Researcher: An arginine sits between a valine and a glycine in a loop of our target, a 2'-5' RNA ligase family protein from Pseudonocardiales. The binder facing it is a nanobody.

The target sequence is MAEAVDARLASAAAEQVRRLRADLASVGLPVPESEPSVRFALANAIPKAVREQLTEDLRLLVLPEVWLATLGSALTSEPALVLAAVPDAELLAAHNRVHDALAGRVRGAAARHLPGQWVPHCPLSRELTRTQLGRAMSALGVVKPLRAKVTAVGITDTRTGTFTPLRGP

The starting nanobody is QVKLEESGGGLVQAGGSLRLSCAASGSISRILVIGWFRQAPGKEREFVADIEWSGSSTYYADSVKGRFTIYRDNYKNTVYLQMNSLKPEDTAVYYCNAHVRGESRNYWGQGTQVTVSS

How should I read the results?

Modeller: Every structure and outcome here is a computed prediction, untested by experiment. Numbering runs sequentially along each chain, without an antibody scheme. Your arginine is target Arg107, and the site spans its loop and neighbouring helices. Each round is compared with the baseline, the best design so far.

Researcher: The first swap is Val33→Ile in CDR1, where valine rests against target Ala103 and Gly104. Should I expect it to boost binding?

Modeller: No, expect a decline. Isoleucine touches the same two residues, so the contacts don't explain the drop. Valine stays.

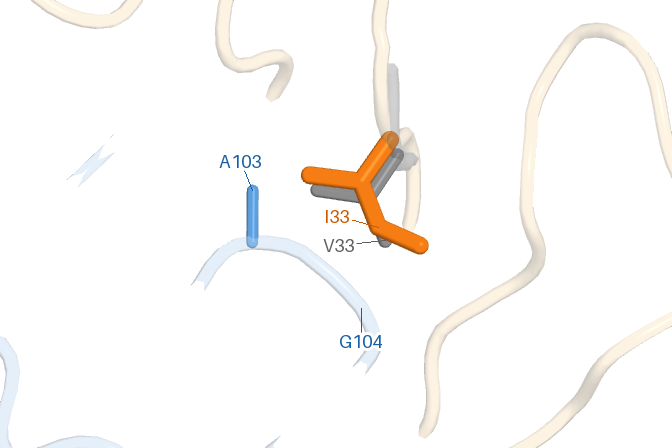
Val33→Ile beside target Ala103 and Gly104, with the old side chain gray, the new one orange and the target's residues blue. In every panel, a dashed line is a polar contact in that particular model; only those that persist from model to model count as bonds in the text.

Researcher: Next come Asp50→Tyr and Tyr59→Trp in CDR2. The aspartate grazes target Gly104, and the tyrosine lies against target Gly104, Arg105 and Arg107. Does this variant retain, exceed or fall short of the baseline's binding?

Modeller: It is predicted to retain it. Both new rings pack against Gly104, and tryptophan hydrogen-bonds to that backbone and keeps target Arg105. It leaves Arg107, however, and binder Glu52 and Asn106 lose packing. Gains and losses may cancel, and neither swap is kept.

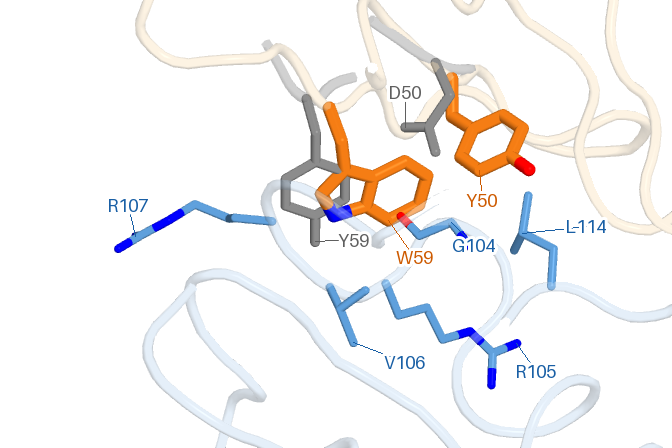
Asp50→Tyr and Tyr59→Trp with target Gly104, Arg105 and Arg107.

Researcher: In CDR3, the backbone of binder Gly102 hydrogen-bonds to target Asp100. Does Gly102→Leu bind less well?

Modeller: Yes, less well in the prediction. Leucine only brushes Asp100, the hydrogen bond is gone, and binder Leu32 and Glu52 lose packing. The loop may need glycine's flexibility, so we keep it.

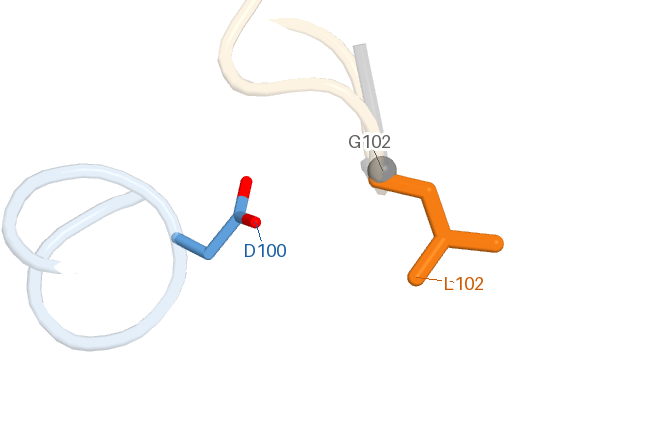
Gly102→Leu near target Asp100, with the old binder laid onto the new pose.

Researcher: Binder His99, also in CDR3, packs against the target's His99, Ala103 and Pro115 and hydrogen-bonds to Asp100. Is His99→Glu a gain, a loss or neutral?

Modeller: A predicted gain, and the new baseline. The pose shifts: glutamate keeps Ala103 and hydrogen-bonds to the backbone of target Gly104. Binder Leu32 trades Asp100 for Gly104, and framework Gly42 bonds to target Ser77, while binder Val33 and Phe37 each lose a contact. A carboxylate suits a backbone NH, but the benefit may come from the whole rearrangement.

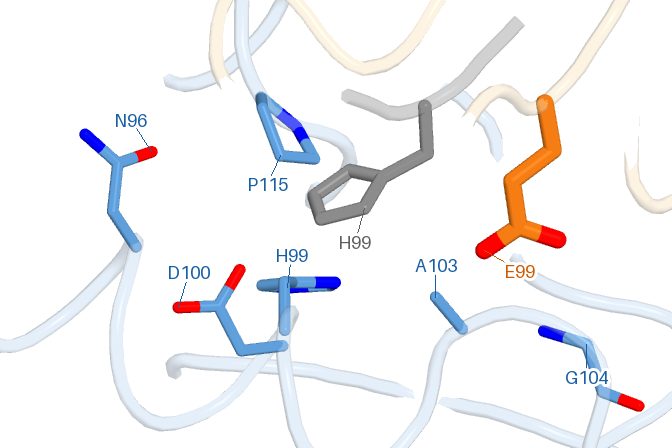
His99→Glu with target His99, Asp100, Ala103, Gly104 and Pro115.

Researcher: In this baseline, the binder's Arg105 in CDR3 forms a salt bridge with target Asp100, and packs and hydrogen-bonds with Asn96. Would Arg105→Gly count as affinity-maturing?

Modeller: No, predicted affinity erodes sharply, and no reliable pose emerges. Glycine has no side chain to reach those helix residues, which may remove an anchor.

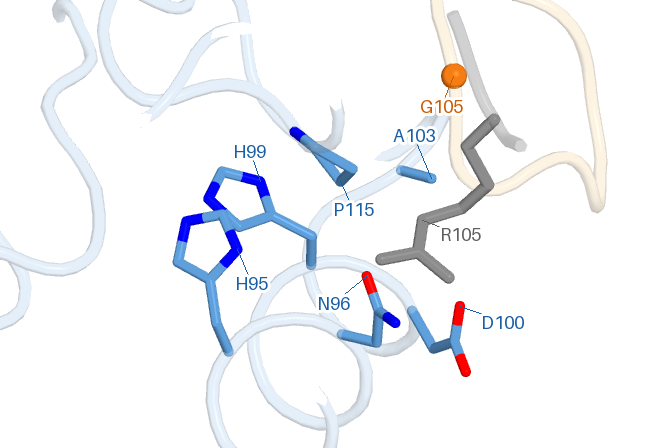
Arg105→Gly near target Asn96 and Asp100.

Researcher: Take Arg105→Asn at that same Asn96 and Asp100 contact, together with Ile51→Tyr in CDR2, where isoleucine skims target Arg107. Is binding preserved?

Modeller: No, it is predicted to be greatly reduced, with the docking uncertain. Asparagine can hydrogen-bond but is short and uncharged. That could be the cause, though the tyrosine's share can't be separated.

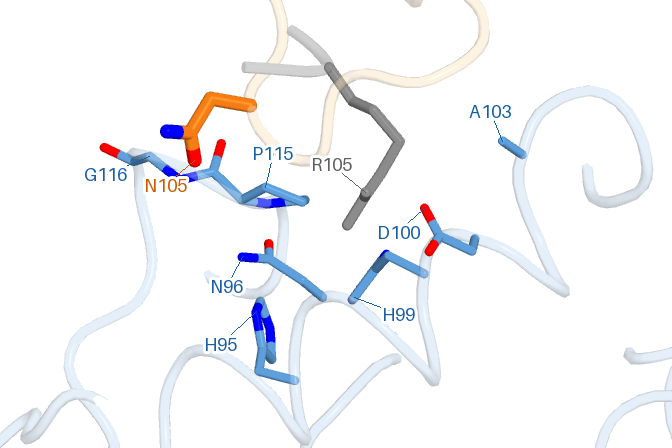
Arg105→Asn near target Asn96 and Asp100, with the variant laid onto the earlier design's pose.

Researcher: Now Arg105→Met comes with Ser57→Arg. That CDR2 serine hydrogen-bonds to target Arg107 through both backbone and side chain. Should I expect a boost?

Modeller: No, expect a steep decline, without a trustworthy pose. Methionine is long but cannot form the Asp100 salt bridge, and the new arginine could repel Arg107. Either might be responsible.

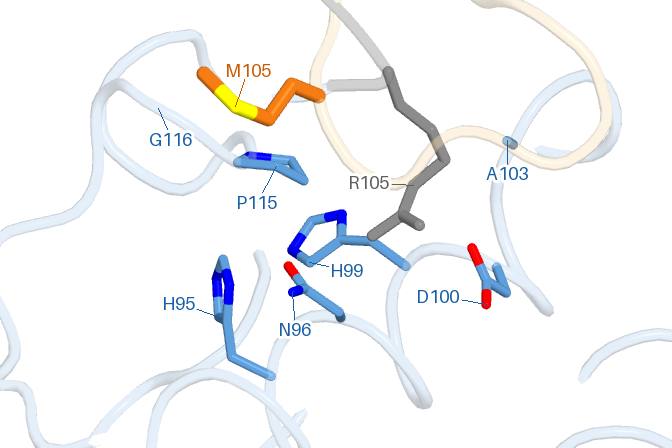
Arg105→Met near target Asn96 and Asp100.

Researcher: How does Arg105→Tyr alone, again replacing the partner of Asn96 and Asp100, compare with the baseline?

Modeller: Its predicted binding falls far short, and it finds no convincing placement. All four replacements lack a positive charge, which suggests this pose relies on pairing with Asp100. Arginine stays.

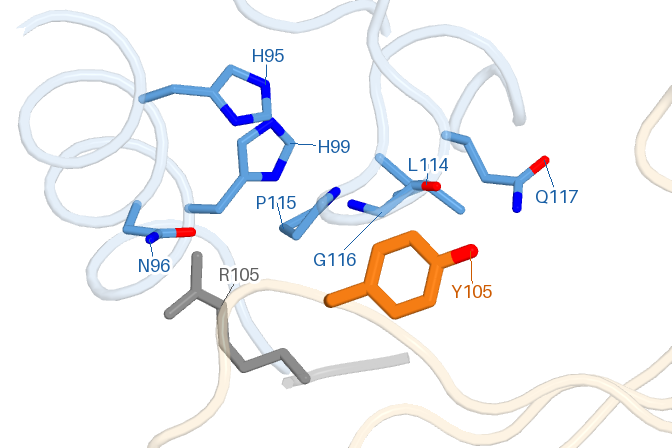
Arg105→Tyr near target Asn96 and His99, with the variant laid onto the earlier design's pose.

Researcher: Val33→Ile returns, now on the Glu99 baseline, where valine only grazes target Gly104. Does it bind less well?

Modeller: No, it is predicted to bind better, and becomes the baseline. Isoleucine packs against Gly104, and binder Ser104 gains hydrogen bonds to target Asp100 and the Asn96 backbone. The shifted pose plausibly leaves a gap that one extra carbon fills. The same swap hurts in the starting design, so its value depends on context.

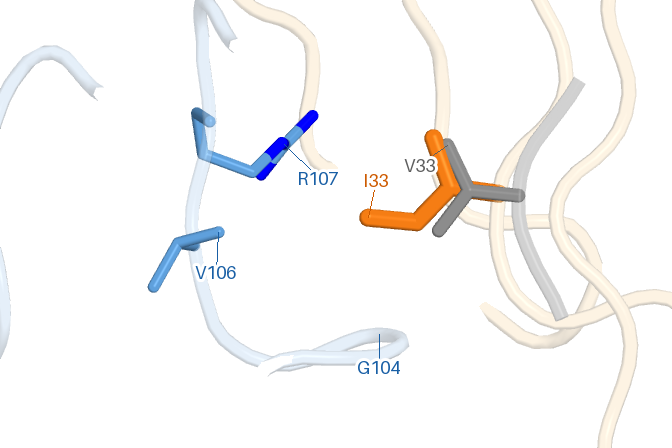
Val33→Ile with target Gly104, Val106 and Arg107.

Researcher: Binder Asp50 now has a salt bridge with target Arg107. How would you label Asp50→Gln?

Modeller: A large predicted loss, with no dependable pose. The neutral amide probably cannot replace that charge pair. The earlier tyrosine is tolerated here, but in a pose where Asp50 has no such bridge.

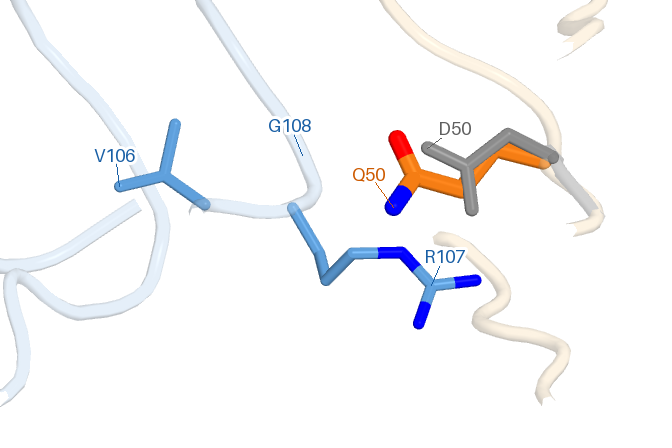
Asp50→Gln near target Arg107, with the variant laid onto the earlier design's pose.

Researcher: Leu32 in CDR1 sits against target Ala103 and Gly104. Would Leu32→Trp mature affinity?

Modeller: No, modelled affinity erodes badly. Tryptophan makes no lasting contact, binder Glu52 loses its salt bridge with Arg107, and binder Ser104 loses its bonds to Asn96 and Asp100. The ring may be too bulky to sit against these small residues.

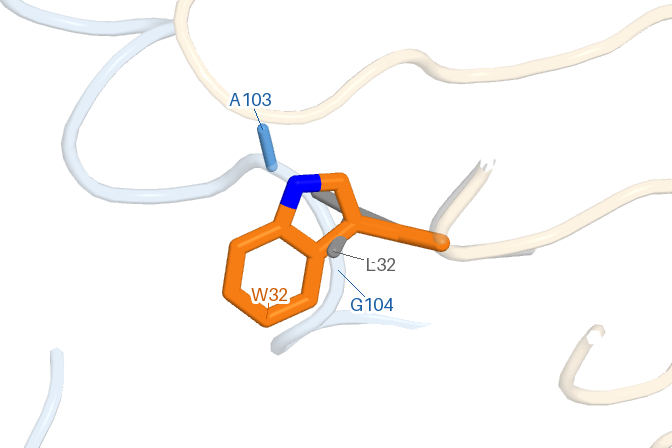
Leu32→Trp near target Ala103 and Gly104.

Researcher: With Ile51→Leu, replacing a residue that just brushes target Arg107, is binding preserved?

Modeller: Yes, essentially preserved in the prediction. Leucine is similarly hydrophobic and touches Arg107 just as lightly, so there seems little to gain or lose. Isoleucine stays.

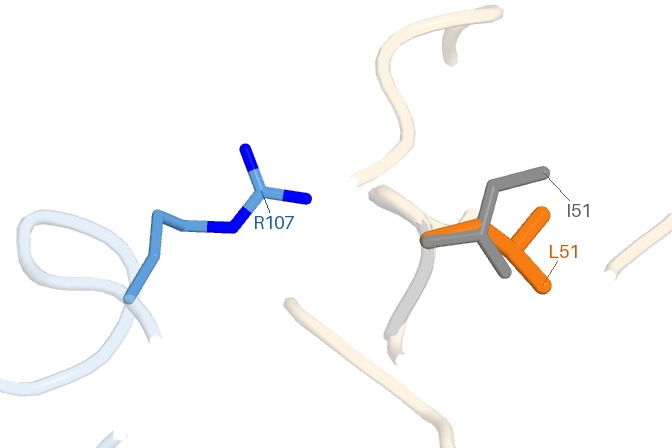
Ile51→Leu beside target Arg107.

Researcher: Back at the leucine against target Ala103 and Gly104, should I expect a boost from Leu32→Gln?

Modeller: No, expect a decline, though milder than with tryptophan. Glutamine keeps Gly104 but loses Ala103, and binder Gly42 loses one bond to target Ser77. Together, the two swaps suggest that a medium, nonpolar side chain fits best.

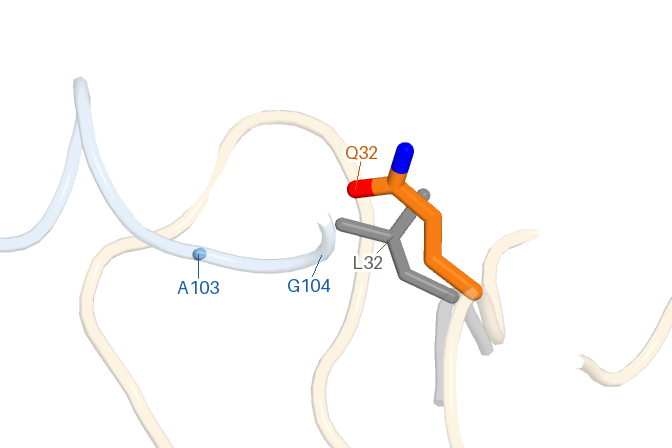
Leu32→Gln with target Ala103 and Gly104.

Researcher: Consider Asp50→Asn with Thr58→Ile in CDR2. The aspartate pairs with target Arg107, which the threonine hardly touches. Do they retain the baseline's binding?

Modeller: They are predicted to fall far short, and the pose is unresolved. Asparagine keeps aspartate's shape without its charge. That agrees with the glutamine result, although isoleucine could contribute.

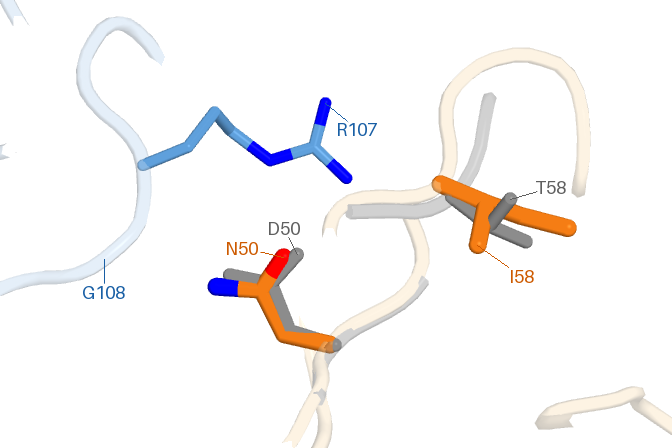
Asp50→Asn and Thr58→Ile near target Arg107 and Gly108, with the variant laid onto the earlier design's pose.

Researcher: Binder Ser57 hydrogen-bonds to target Arg107. Binder Tyr59 now lies against Asn44, Arg107 and Gly108, and hydrogen-bonds to Asn44. Does Ser57→Trp with Tyr59→Ser bind less well?

Modeller: Yes, far less well by prediction, with no credible pose. Tryptophan may crowd Arg107, while serine removes a broad packing surface. This pair can't tell us which matters more.

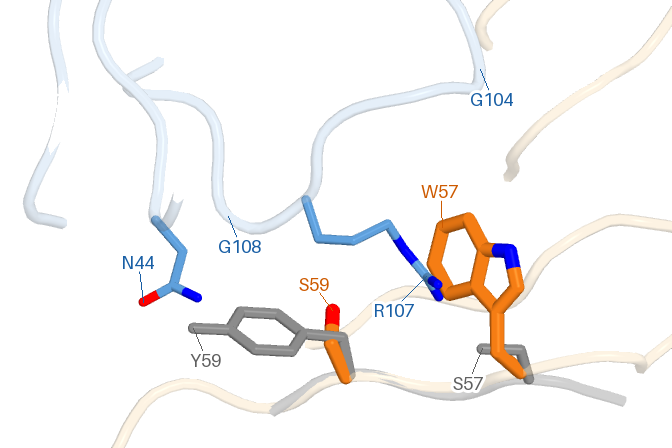
Ser57→Trp and Tyr59→Ser near target Asn44, Arg107 and Gly108, with the variant laid onto the earlier design's pose.

Researcher: Binder Ser104 in CDR3 packs against target Asn96 and hydrogen-bonds to its backbone and to Asp100. Is Ser104→Asn a gain, a loss or neutral?

Modeller: Neutral, as computed. Asparagine bonds to both residues and packs against them and target His99. Binder Glu44 also picks up Thr76, and Glu99 picks up Ala103. The extra contacts bring no clear benefit, perhaps because serine already meets the polar needs here. Serine stays.

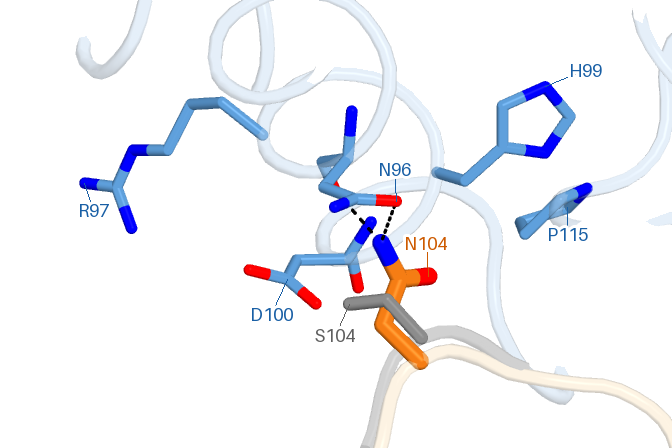
Ser104→Asn with target Asn96, His99 and Asp100.

Researcher: Leu32→Ser replaces the packing on target Ala103 and Gly104, and Glu52→Val replaces a CDR2 salt bridge to Arg107. Is that pair affinity-maturing?

Modeller: No, predicted affinity drops steeply. The nanobody docks differently, with serine against target Thr129 and valine skimming Gln132. Losing nonpolar packing and a charge pair together may release the earlier pose.

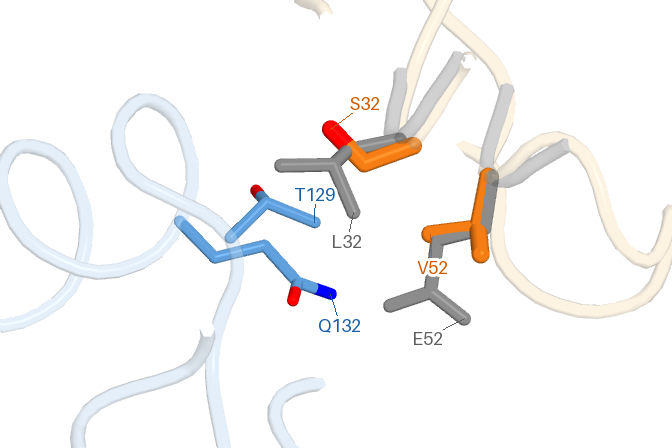
Leu32→Ser and Glu52→Val with target Thr129 and Gln132, with the old binder laid onto the new pose.

Researcher: Tyr59→Phe changes the ring lying on target Asn44, Arg107 and Gly108 and hydrogen-bonding to Asn44. It comes with Asn106→Arg in CDR3, where asparagine rests on target Leu114. Is binding preserved?

Modeller: Preserved and improved, by prediction, so both are kept. Phenylalanine retains the packing without the hydrogen bond, and arginine still rests on Leu114. Binder Ser104 now bonds to Asn96's side chain instead of its backbone, while Leu32 loses Ala103 and Glu52 loses its salt bridge. These contacts don't explain the gain, and neither swap can be credited alone.

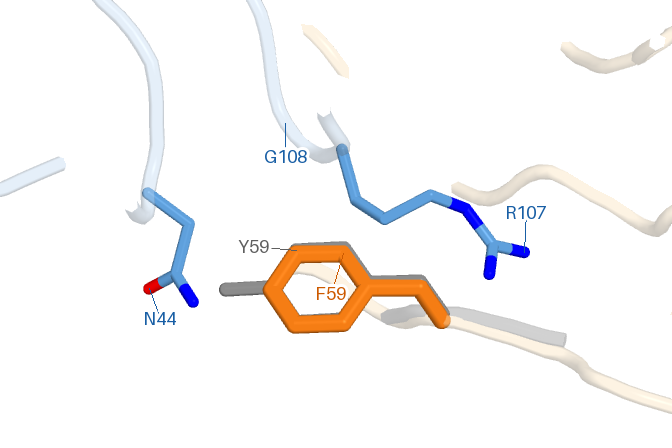
Tyr59→Phe with target Asn44, Arg107 and Gly108.

Researcher: Which design comes out best overall?

Modeller: That one, carrying Val33→Ile, Tyr59→Phe, His99→Glu and Asn106→Arg. It is predicted to bind far better than the start, with a confidently modelled interface.

Its sequence is QVKLEESGGGLVQAGGSLRLSCAASGSISRILIIGWFRQAPGKEREFVADIEWSGSSTFYADSVKGRFTIYRDNYKNTVYLQMNSLKPEDTAVYYCNAEVRGESRRYWGQGTQVTVSS

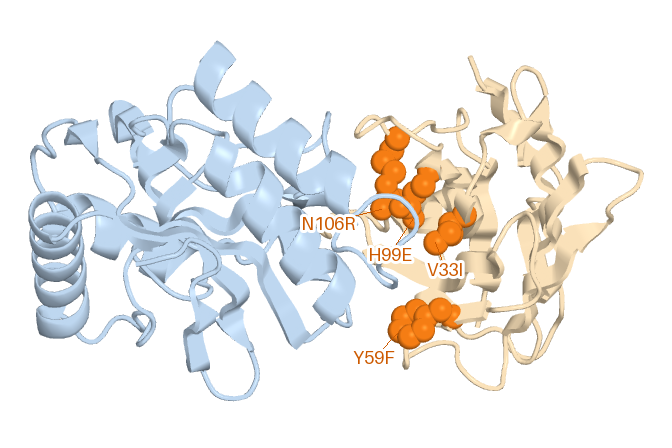
The final complex, with the target pale blue, the binder pale orange and side chains that differ from the start as orange spheres.

Researcher: So what does this target want from a binder?

Modeller: The predictions favor surrounding target Arg107 with an acid at binder position 50, a small hydrogen-bonding residue at 57 and an aromatic ring at 59, though the last two rest on paired swaps. Near target Gly104, they favor glutamate at 99 to bond with the backbone, leucine at 32 and, once the pose has shifted, isoleucine at 33.

Facing target Asn96 and Asp100, serine or asparagine suits binder position 104. Binder Arg105 is worth keeping, since every variant without it fares far worse, although it is not among the final design's contacts. Binder Phe37, Arg106 and Trp108 cover target Leu114, and framework Glu44 pairs with Arg112, though those framework positions are untested.

In this pose, the predictions argue against neutralizing binder Asp50 or Arg105 and against bulky or polar residues at 32. Leucine at 102 also fares worse, on the evidence of the starting design.